A tyrosine on a loop, accompanied by a helix-borne methionine and a stretch of β-strand, marked this binding site on the hydrogenase maturation factor HypA from Lachnospiraceae. The binder was a 121-residue nanobody. Every structure and every effect on binding below was computed, not measured.

Target sequence: MHEMSYIMRLAKMAIDTATSNNAKSVESVSIQVGEMTGLIPEYLKRYYPKAVQGTILEGSMLQIEYLPVLVRCRNCSCEYHPDRSNEYLCPSCHGSGSDLLKGREFLIKNIVIND

Starting nanobody: QVQLVESGGGLVQPGGSLRLSCAASGFTFSSYAMTWVRQAPGKGPEWIATIFSSGSTLYADSTKGRFTISRDNAKNTLYLQMTSLKPEDTALYYCARVEGPGYQHEVLEYRGPGTQVTVSS

Backbone model:
């Protein structure tokens, strides 16, 4: 399942960061996950304990900030969440062109360590 | 059965333009959102733009308004019009069918082999 491969890469990054900061243990890892990634936060949380077993992250809490897609209309600059119910159109001007602002994230926001 | 074949790449000078095409077959083209992705040597894939079955479009900020995605459902063809090309646009460009409810997916099950765009003096 692709959530497991993503969480394994995340774990490696978090371990490297914690080790570089001379952590004795890690209390929590906070991440941002965008809607466009297709990753399901519940599955990431389910796989996290297995992915970090035997590492400095063992016993740490995974905290996830889920970011829905946010776009800016190219016609009127309105910021909105597009979906099928609005035909992916701007609610202000009904324009069809947009630029992505949020929703593709997969990154560590912070790590809380114990030294 | 699903086939996507890109064309229209080539060598262009900085400031130039290219129009890429993606010929689709083996599925009901008009029912799917379609996307363009590029991959430069030594880098991961970079999402460029998506066009939904409704015709609505969504662009990555990195395009800075220089690229236009479009589709012709009668010809089962997806397009990417690129203008004001820069050396950093040099990459393999490929189209993909969007699977599921997402706007773009990191793992693209049905994609073409790509067409090379090289921007160099």
């Amino acid at each position: 399942m692709h959530e497991m491969s993503y969480i394994m890469r995340l774990a490696k990054m978090a371990i490297d960061t914690a080790t570089s900061n001379n952590a004795k243990s890690v209390e929590s890892v906070s991440i941002q996950v965008g809607e466009m990634t297709g990753l399901i936060p519940e599955y990431l949380k389910r796989y996290y304990p297995k992915a970090v077993q035997g590492t400095i992250l063992e016993g740490s809490m995974l905290q996830i900030e889920y970011l829905p897609v946010l776009v800016r209309c190219r016609n009127c600059s309105c910021e909105y969440h597009p979906d099928r119910s609005n035909e992916y159109l701007c609610p202000s001007c009904h324009g069809s062109g947009s630029d992505l602002l949020k929703g593709r994230e997969f990154l560590i926001k912070n790590i809380v360590i114990n030294d | 059965q699903v086939q996507l074949v890109e064309s229209g790449g080539g060598l262009v000078q900085p400031g130039g333009s290219l129009r890429l095409s993606c010929a689709a077959s083996g599925f009901t083209f008009s029912s799917y959102a379609m996307t363009w992705v590029r991959q430069a040597p030594g880098k991961g894939p970079e999402w460029i733009a998506t066009i939904f079955s409704s015709g609505s479009t969504l662009y990555a900020d990195s395009t800075k308004g220089r690229f236009t995605i479009s589709r012709d459902n009668a010809k089962n063809t997806l397009y990417l019009q690129m203008t004001s090309l820069k050396p950093e646009d040099t990459a393999l460009y490929y189209c993909a069918r969007v699977e599921g409810p997402g706007y773009q997916h990191e793992v693209l099950e049905y994609r073409g082999p790509g067409t090379q765009v090289t921007v160099s003096s």

Numbering runs sequentially along each chain, without an antibody scheme. The binder's CDR2 lay against that tyrosine, target Tyr88, and paired with the strand around target Ser98, while CDR3 and framework Trp47 met target Met36 and Arg104. Each candidate was compared with its parent sequence, the best design up to that point.

Y59R replaced a CDR2 tyrosine that rested against target Arg74 and made backbone hydrogen bonds with Ser98 and Leu100. Relative to the parent sequence, it was predicted to bind about the same, and it was not kept. The arginine formed a salt bridge with target Asp99, but sat near the like charge of Arg74 and lost the Leu100 bond, so gains and losses may have cancelled.

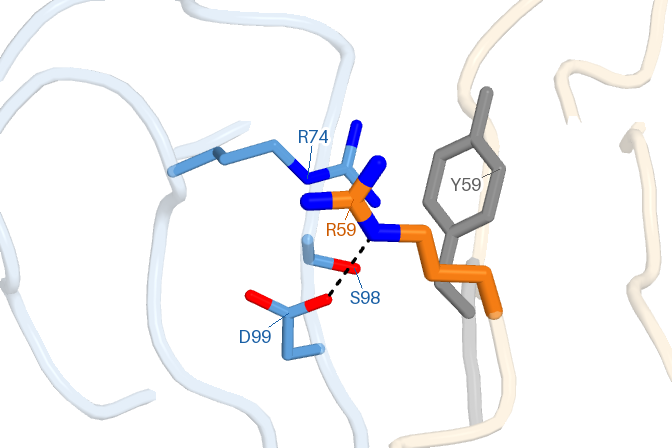
Y59R is shown with target Arg74, Ser98 and Asp99, the old side chain in gray, the new one in orange and the target in blue. These views use one predicted model apiece and draw its polar contacts as dashes; only those that persist from model to model count as bonds in the text.

S56V+Y59K changed the same tyrosine along with CDR2 Ser56, which touched target Tyr88 and hydrogen-bonded to the Glu87 backbone. In the model, this candidate seemed to bind far less strongly than the parent sequence. No reliable pose emerged, and neither mutation could be blamed alone.

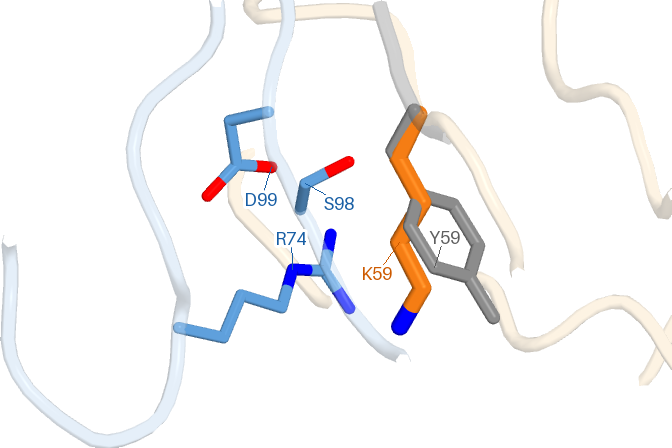
Y59K is overlaid on the earlier pose beside target Arg74, Ser98 and Asp99.

T57L altered a CDR2 threonine whose backbone paired with target Ser96 and Ser98. The computed verdict was detrimental. The complex could not be placed with confidence, but β-branched threonine suits extended strands and may have held this backbone in pairing position better than leucine.

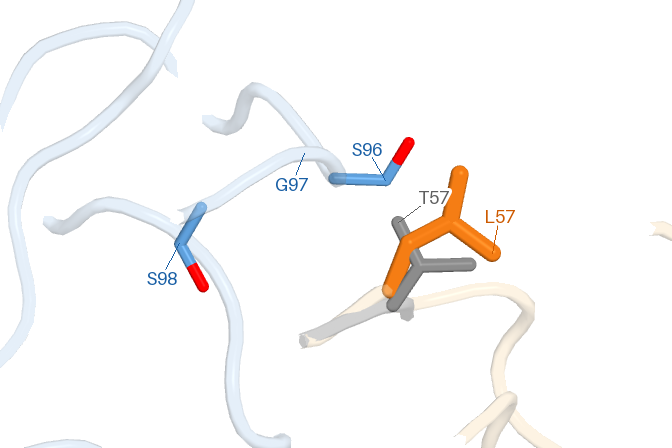
T57L is shown with target Ser96, Gly97 and Ser98.

L58H swapped a CDR2 leucine nestled among target Met36, Val71, Ser98, Asp99 and Leu100. In silico, affinity declined relative to the parent sequence. Histidine touched only target Val71 and Pro82, and binder Ser56 lost its hydrogen bond. A polar ring probably suited this largely hydrophobic patch poorly.

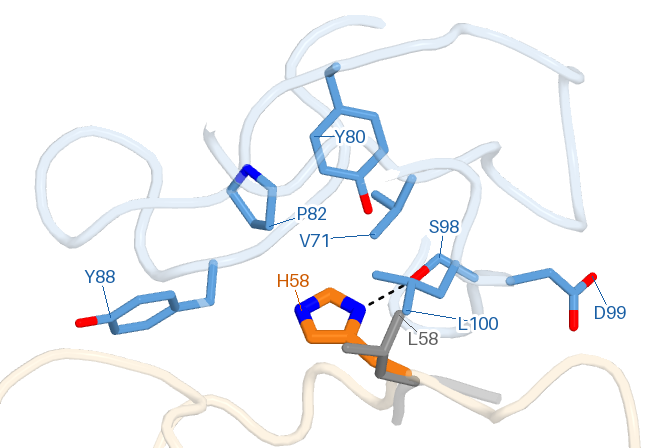
L58H is shown among target Val71, Pro82, Asp99 and Leu100.

Y103S removed a CDR3 ring that lay against target Met36, Val69 and Tyr88. The prediction was that it could render the binder far less potent. No trustworthy pose remained, though serine was presumably too small and polar to cover that surface.

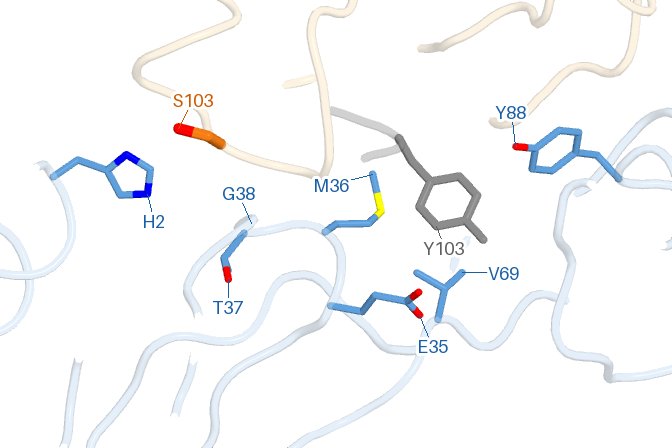
Y103S is overlaid on the earlier pose near target Met36, Val69 and Tyr88.

S54D changed a CDR2 serine that only grazed target Glu87 and Tyr88. Relative to the parent sequence, it was predicted to bind far worse. The pose was uncertain, but repulsion between the new aspartate and target Glu87 was a plausible cause.

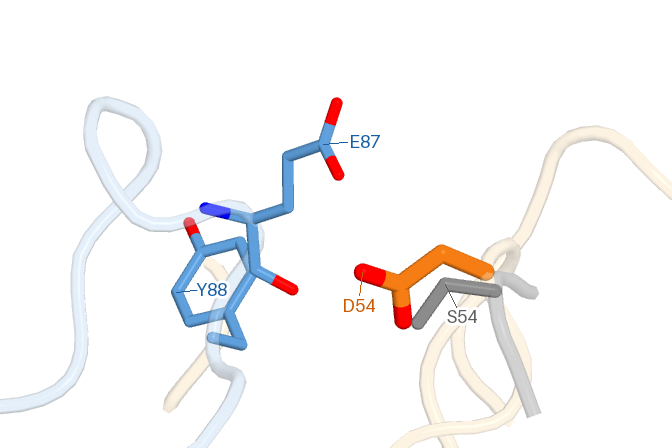
S54D is shown beside target Glu87 and Tyr88.

S56A removed the hydroxyl from the serine that touched target Tyr88 and bonded to the Glu87 backbone. As modelled, it seemed to bind more strongly, and it became the parent sequence. Alanine gave up the hydrogen bond but stayed against Tyr88, while binder Ser54 settled onto Glu87. A small nonpolar group probably fitted better beside the ring.

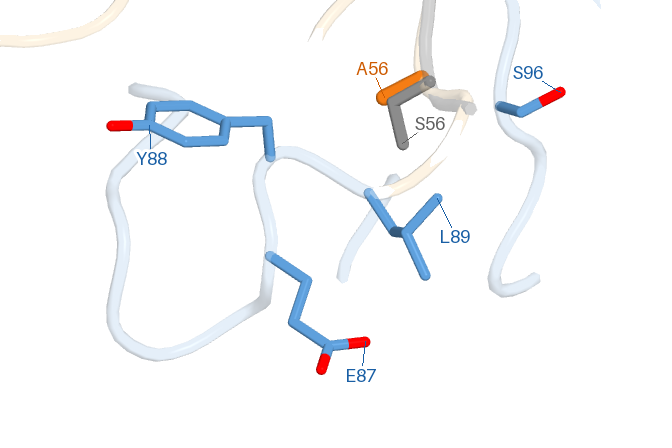
S56A is shown with target Glu87, Tyr88, Leu89 and Ser96.

S54R+Y103L changed binder Ser54, now touching target Glu87 and bonded to its backbone, and Tyr103, now against target Glu35, Met36, Val69 and Tyr88. The computed verdict was beneficial, and both mutations were carried forward. Arginine lay against Glu87, without a salt bridge. Leucine traded Met36 for target His81 and Pro82, while binder Glu106 gained packing and a backbone hydrogen bond with Met36. Charge complementarity, a reseated CDR3 or both may have helped, but their contributions could not be separated.

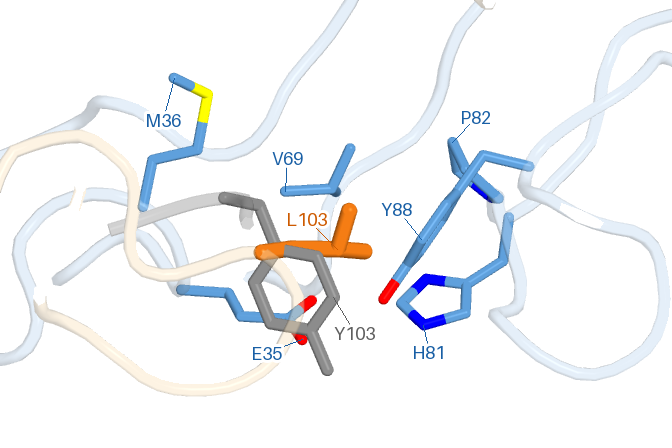
Y103L is shown among target Glu35, Val69, His81, Pro82 and Tyr88.

E106W replaced that CDR3 glutamate, which also touched target Thr37 and formed a salt bridge with target Arg104. In silico, affinity fell far below that of the parent sequence. There was no dependable pose to inspect, but losing the charge pair while adding a bulky ring was a likely explanation.

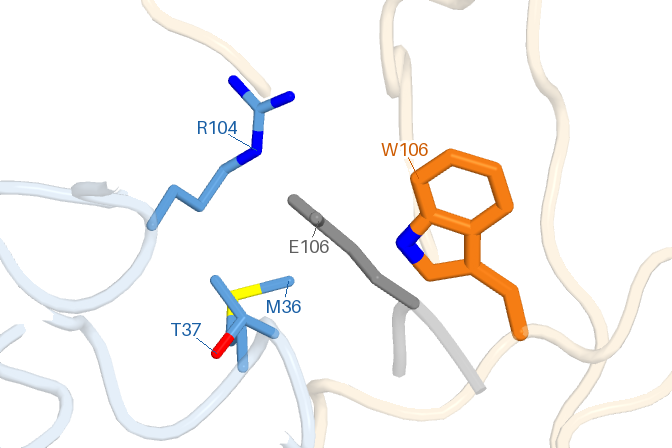
E106W is overlaid on the earlier pose with target Met36, Thr37 and Arg104.

Q104M+E106G changed the same glutamate together with CDR3 Gln104, which rested on target Gly38. The pair was predicted to leave the binder far less potent. Methionine contacted target Met36, glycine made no stable contact, and binder Leu103 and His105 each lost packing partners. The missing salt bridge would fit both results at position 106, although the methionine may also have contributed.

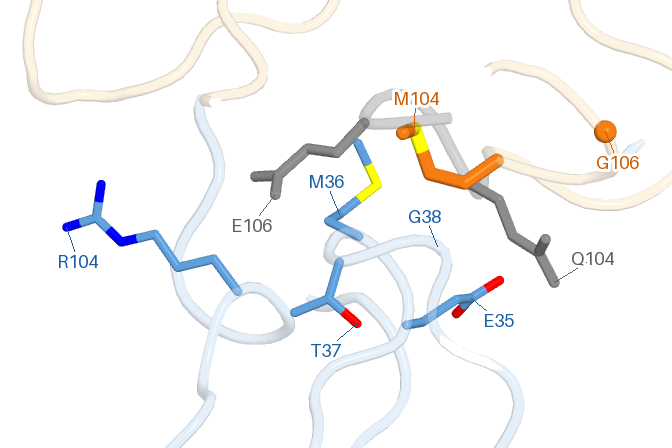
Q104M+E106G is shown with target Met36, Thr37, Gly38 and Arg104.

L58I exchanged the leucine against target Val71, Ser98, Asp99 and Leu100 for its isomer. Relative to the parent sequence, it was predicted to bind better, and it was adopted. Isoleucine touched only Val71 and Leu100, so the contacts alone did not explain the gain. Its β-branching may have steadied the paired strand.

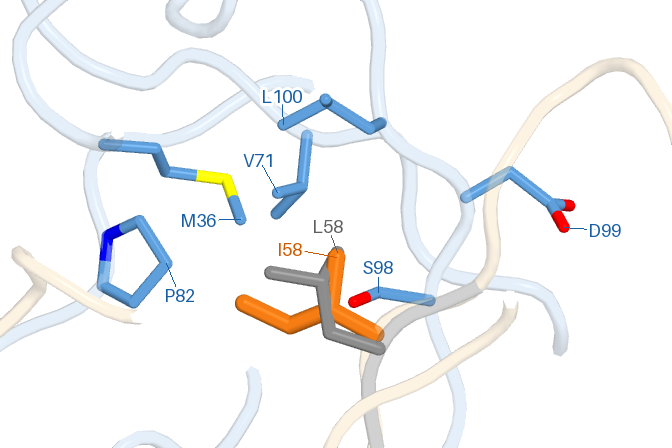
L58I is shown among target Val71, Ser98, Asp99 and Leu100.

I58L+L103S reversed that mutation and replaced the CDR3 leucine touching target Glu35, Val69, His81, Pro82 and Tyr88. The modelled candidate seemed to bind far less strongly than the parent sequence. Binder Leu58 recovered its old contacts, while Ser103 merely brushed the target. Both probably contributed, since each residue had been disfavored in a single substitution.

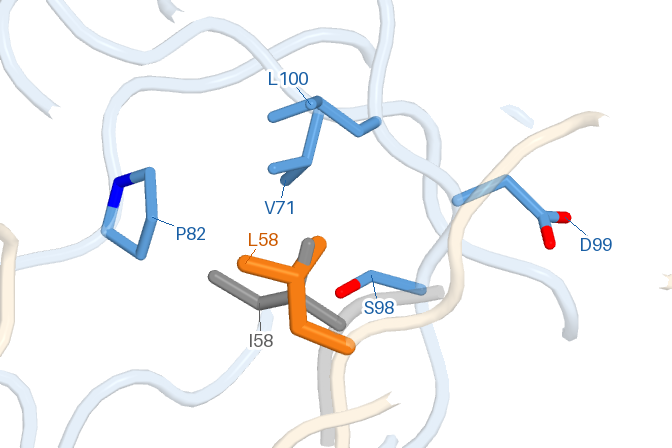
I58L is shown with target Val71, Ser98, Asp99 and Leu100.

I58R introduced a charge where isoleucine met target Val71 and Leu100. The computed verdict was strongly detrimental. No convincing pose was found, but as with histidine, a polar group probably clashed in character with this nonpolar patch.

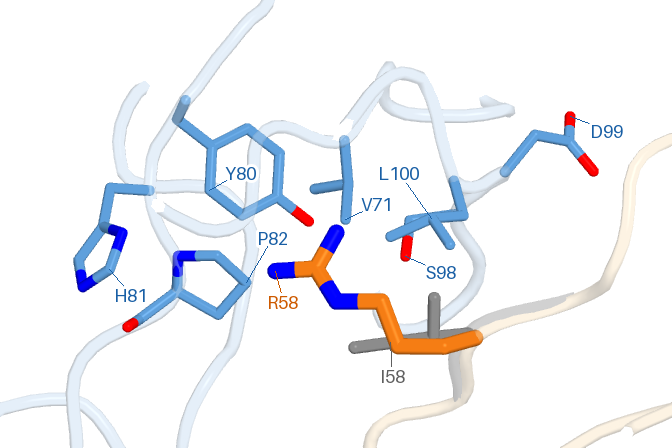
I58R is overlaid on the earlier pose near target Val71, Asp99 and Leu100.

F52E replaced the CDR2 phenylalanine lying against target Tyr88. In silico, affinity declined relative to the parent sequence. Glutamate still reached Tyr88, but binder Arg54 lost target Glu87, and binder Leu103 lost target Glu35 and His81. A carboxylate was presumably a poor substitute for ring-to-ring packing.

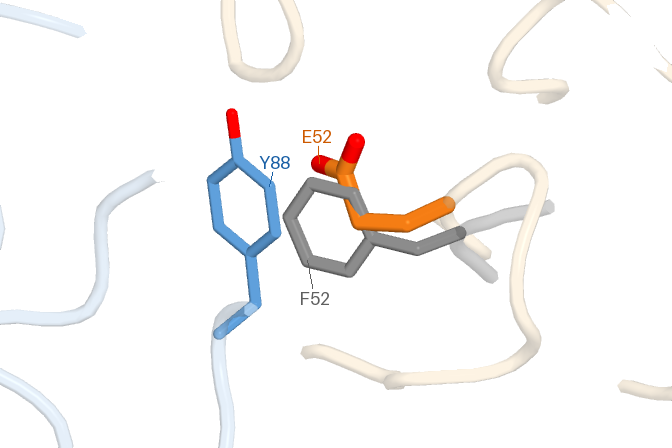
F52E is shown beside target Tyr88.

A56L enlarged the CDR2 alanine next to target Tyr88. It was expected, from the model, to make the binder far less potent. Leucine added contact with target Pro82, but binder Arg54 and Leu103 parted from target Glu87 and His81, respectively. The extra bulk may have wedged its neighbors away.

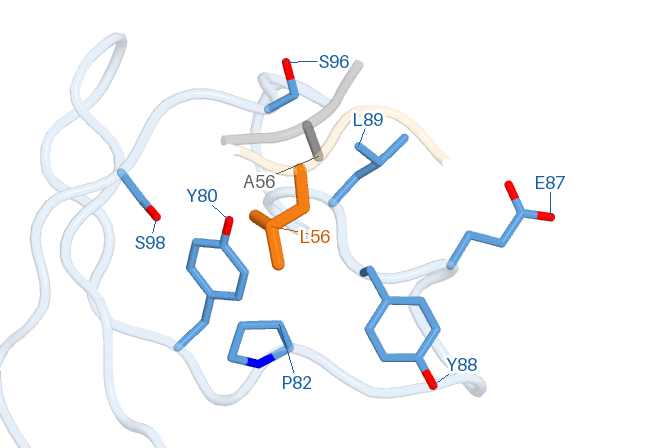
A56L is shown with target Pro82, Glu87 and Tyr88.

F52W put a larger ring in place of the phenylalanine on target Tyr88. Relative to the parent sequence, it was predicted to bind worse. Tryptophan kept Tyr88 and added target Pro82, so the contacts offered no clear reason. The space may simply have suited phenylalanine's shape.

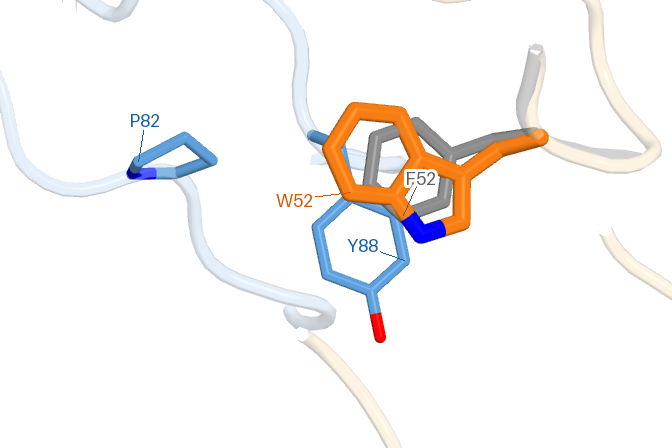
F52W is shown with target Pro82 and Tyr88.

The best design overall was S54R+S56A+L58I+Y103L, which had a confidently modelled interface and was predicted to bind far better than the start.

Final sequence: QVQLVESGGGLVQPGGSLRLSCAASGFTFSSYAMTWVRQAPGKGPEWIATIFSRGATIYADSTKGRFTISRDNAKNTLYLQMTSLKPEDTALYYCARVEGPGLQHEVLEYRGPGTQVTVSS

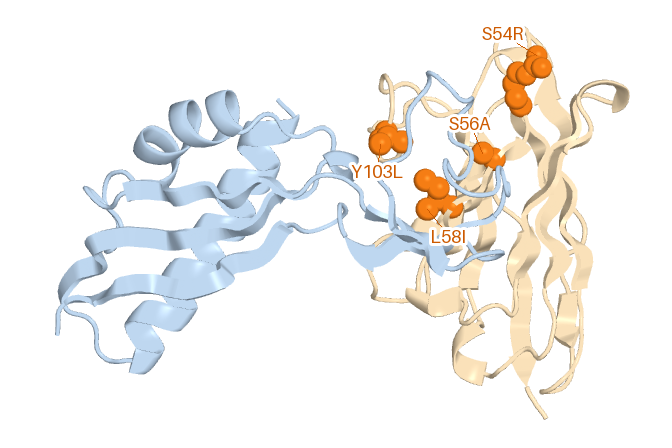
The final complex is shown with the target in pale blue, the binder in pale orange and the side chains that differ from the start as orange spheres.

Against this target, the predictions favored a CDR2 whose residues 57 to 59 paired with the backbone of target Ser96, Ser98 and Leu100. They preferred threonine at 57 and isoleucine at 58, against target Val71 and Leu100, while 59 accepted tyrosine or arginine. Around target Tyr88 they favored phenylalanine at 52, alanine at 56 and a sizeable hydrophobic residue at 103, with binder Leu103 and Arg54 supported only as a pair. They also favored keeping binder Glu106 opposite target Arg104. Binder Trp47 and His105 contacted target Met36 but were never varied. The choices to avoid, by the same predictions, were acids at 52 or 54, extra bulk at 52 or 56, polar or charged residues at 58, serine at 103 and loss of the glutamate at 106.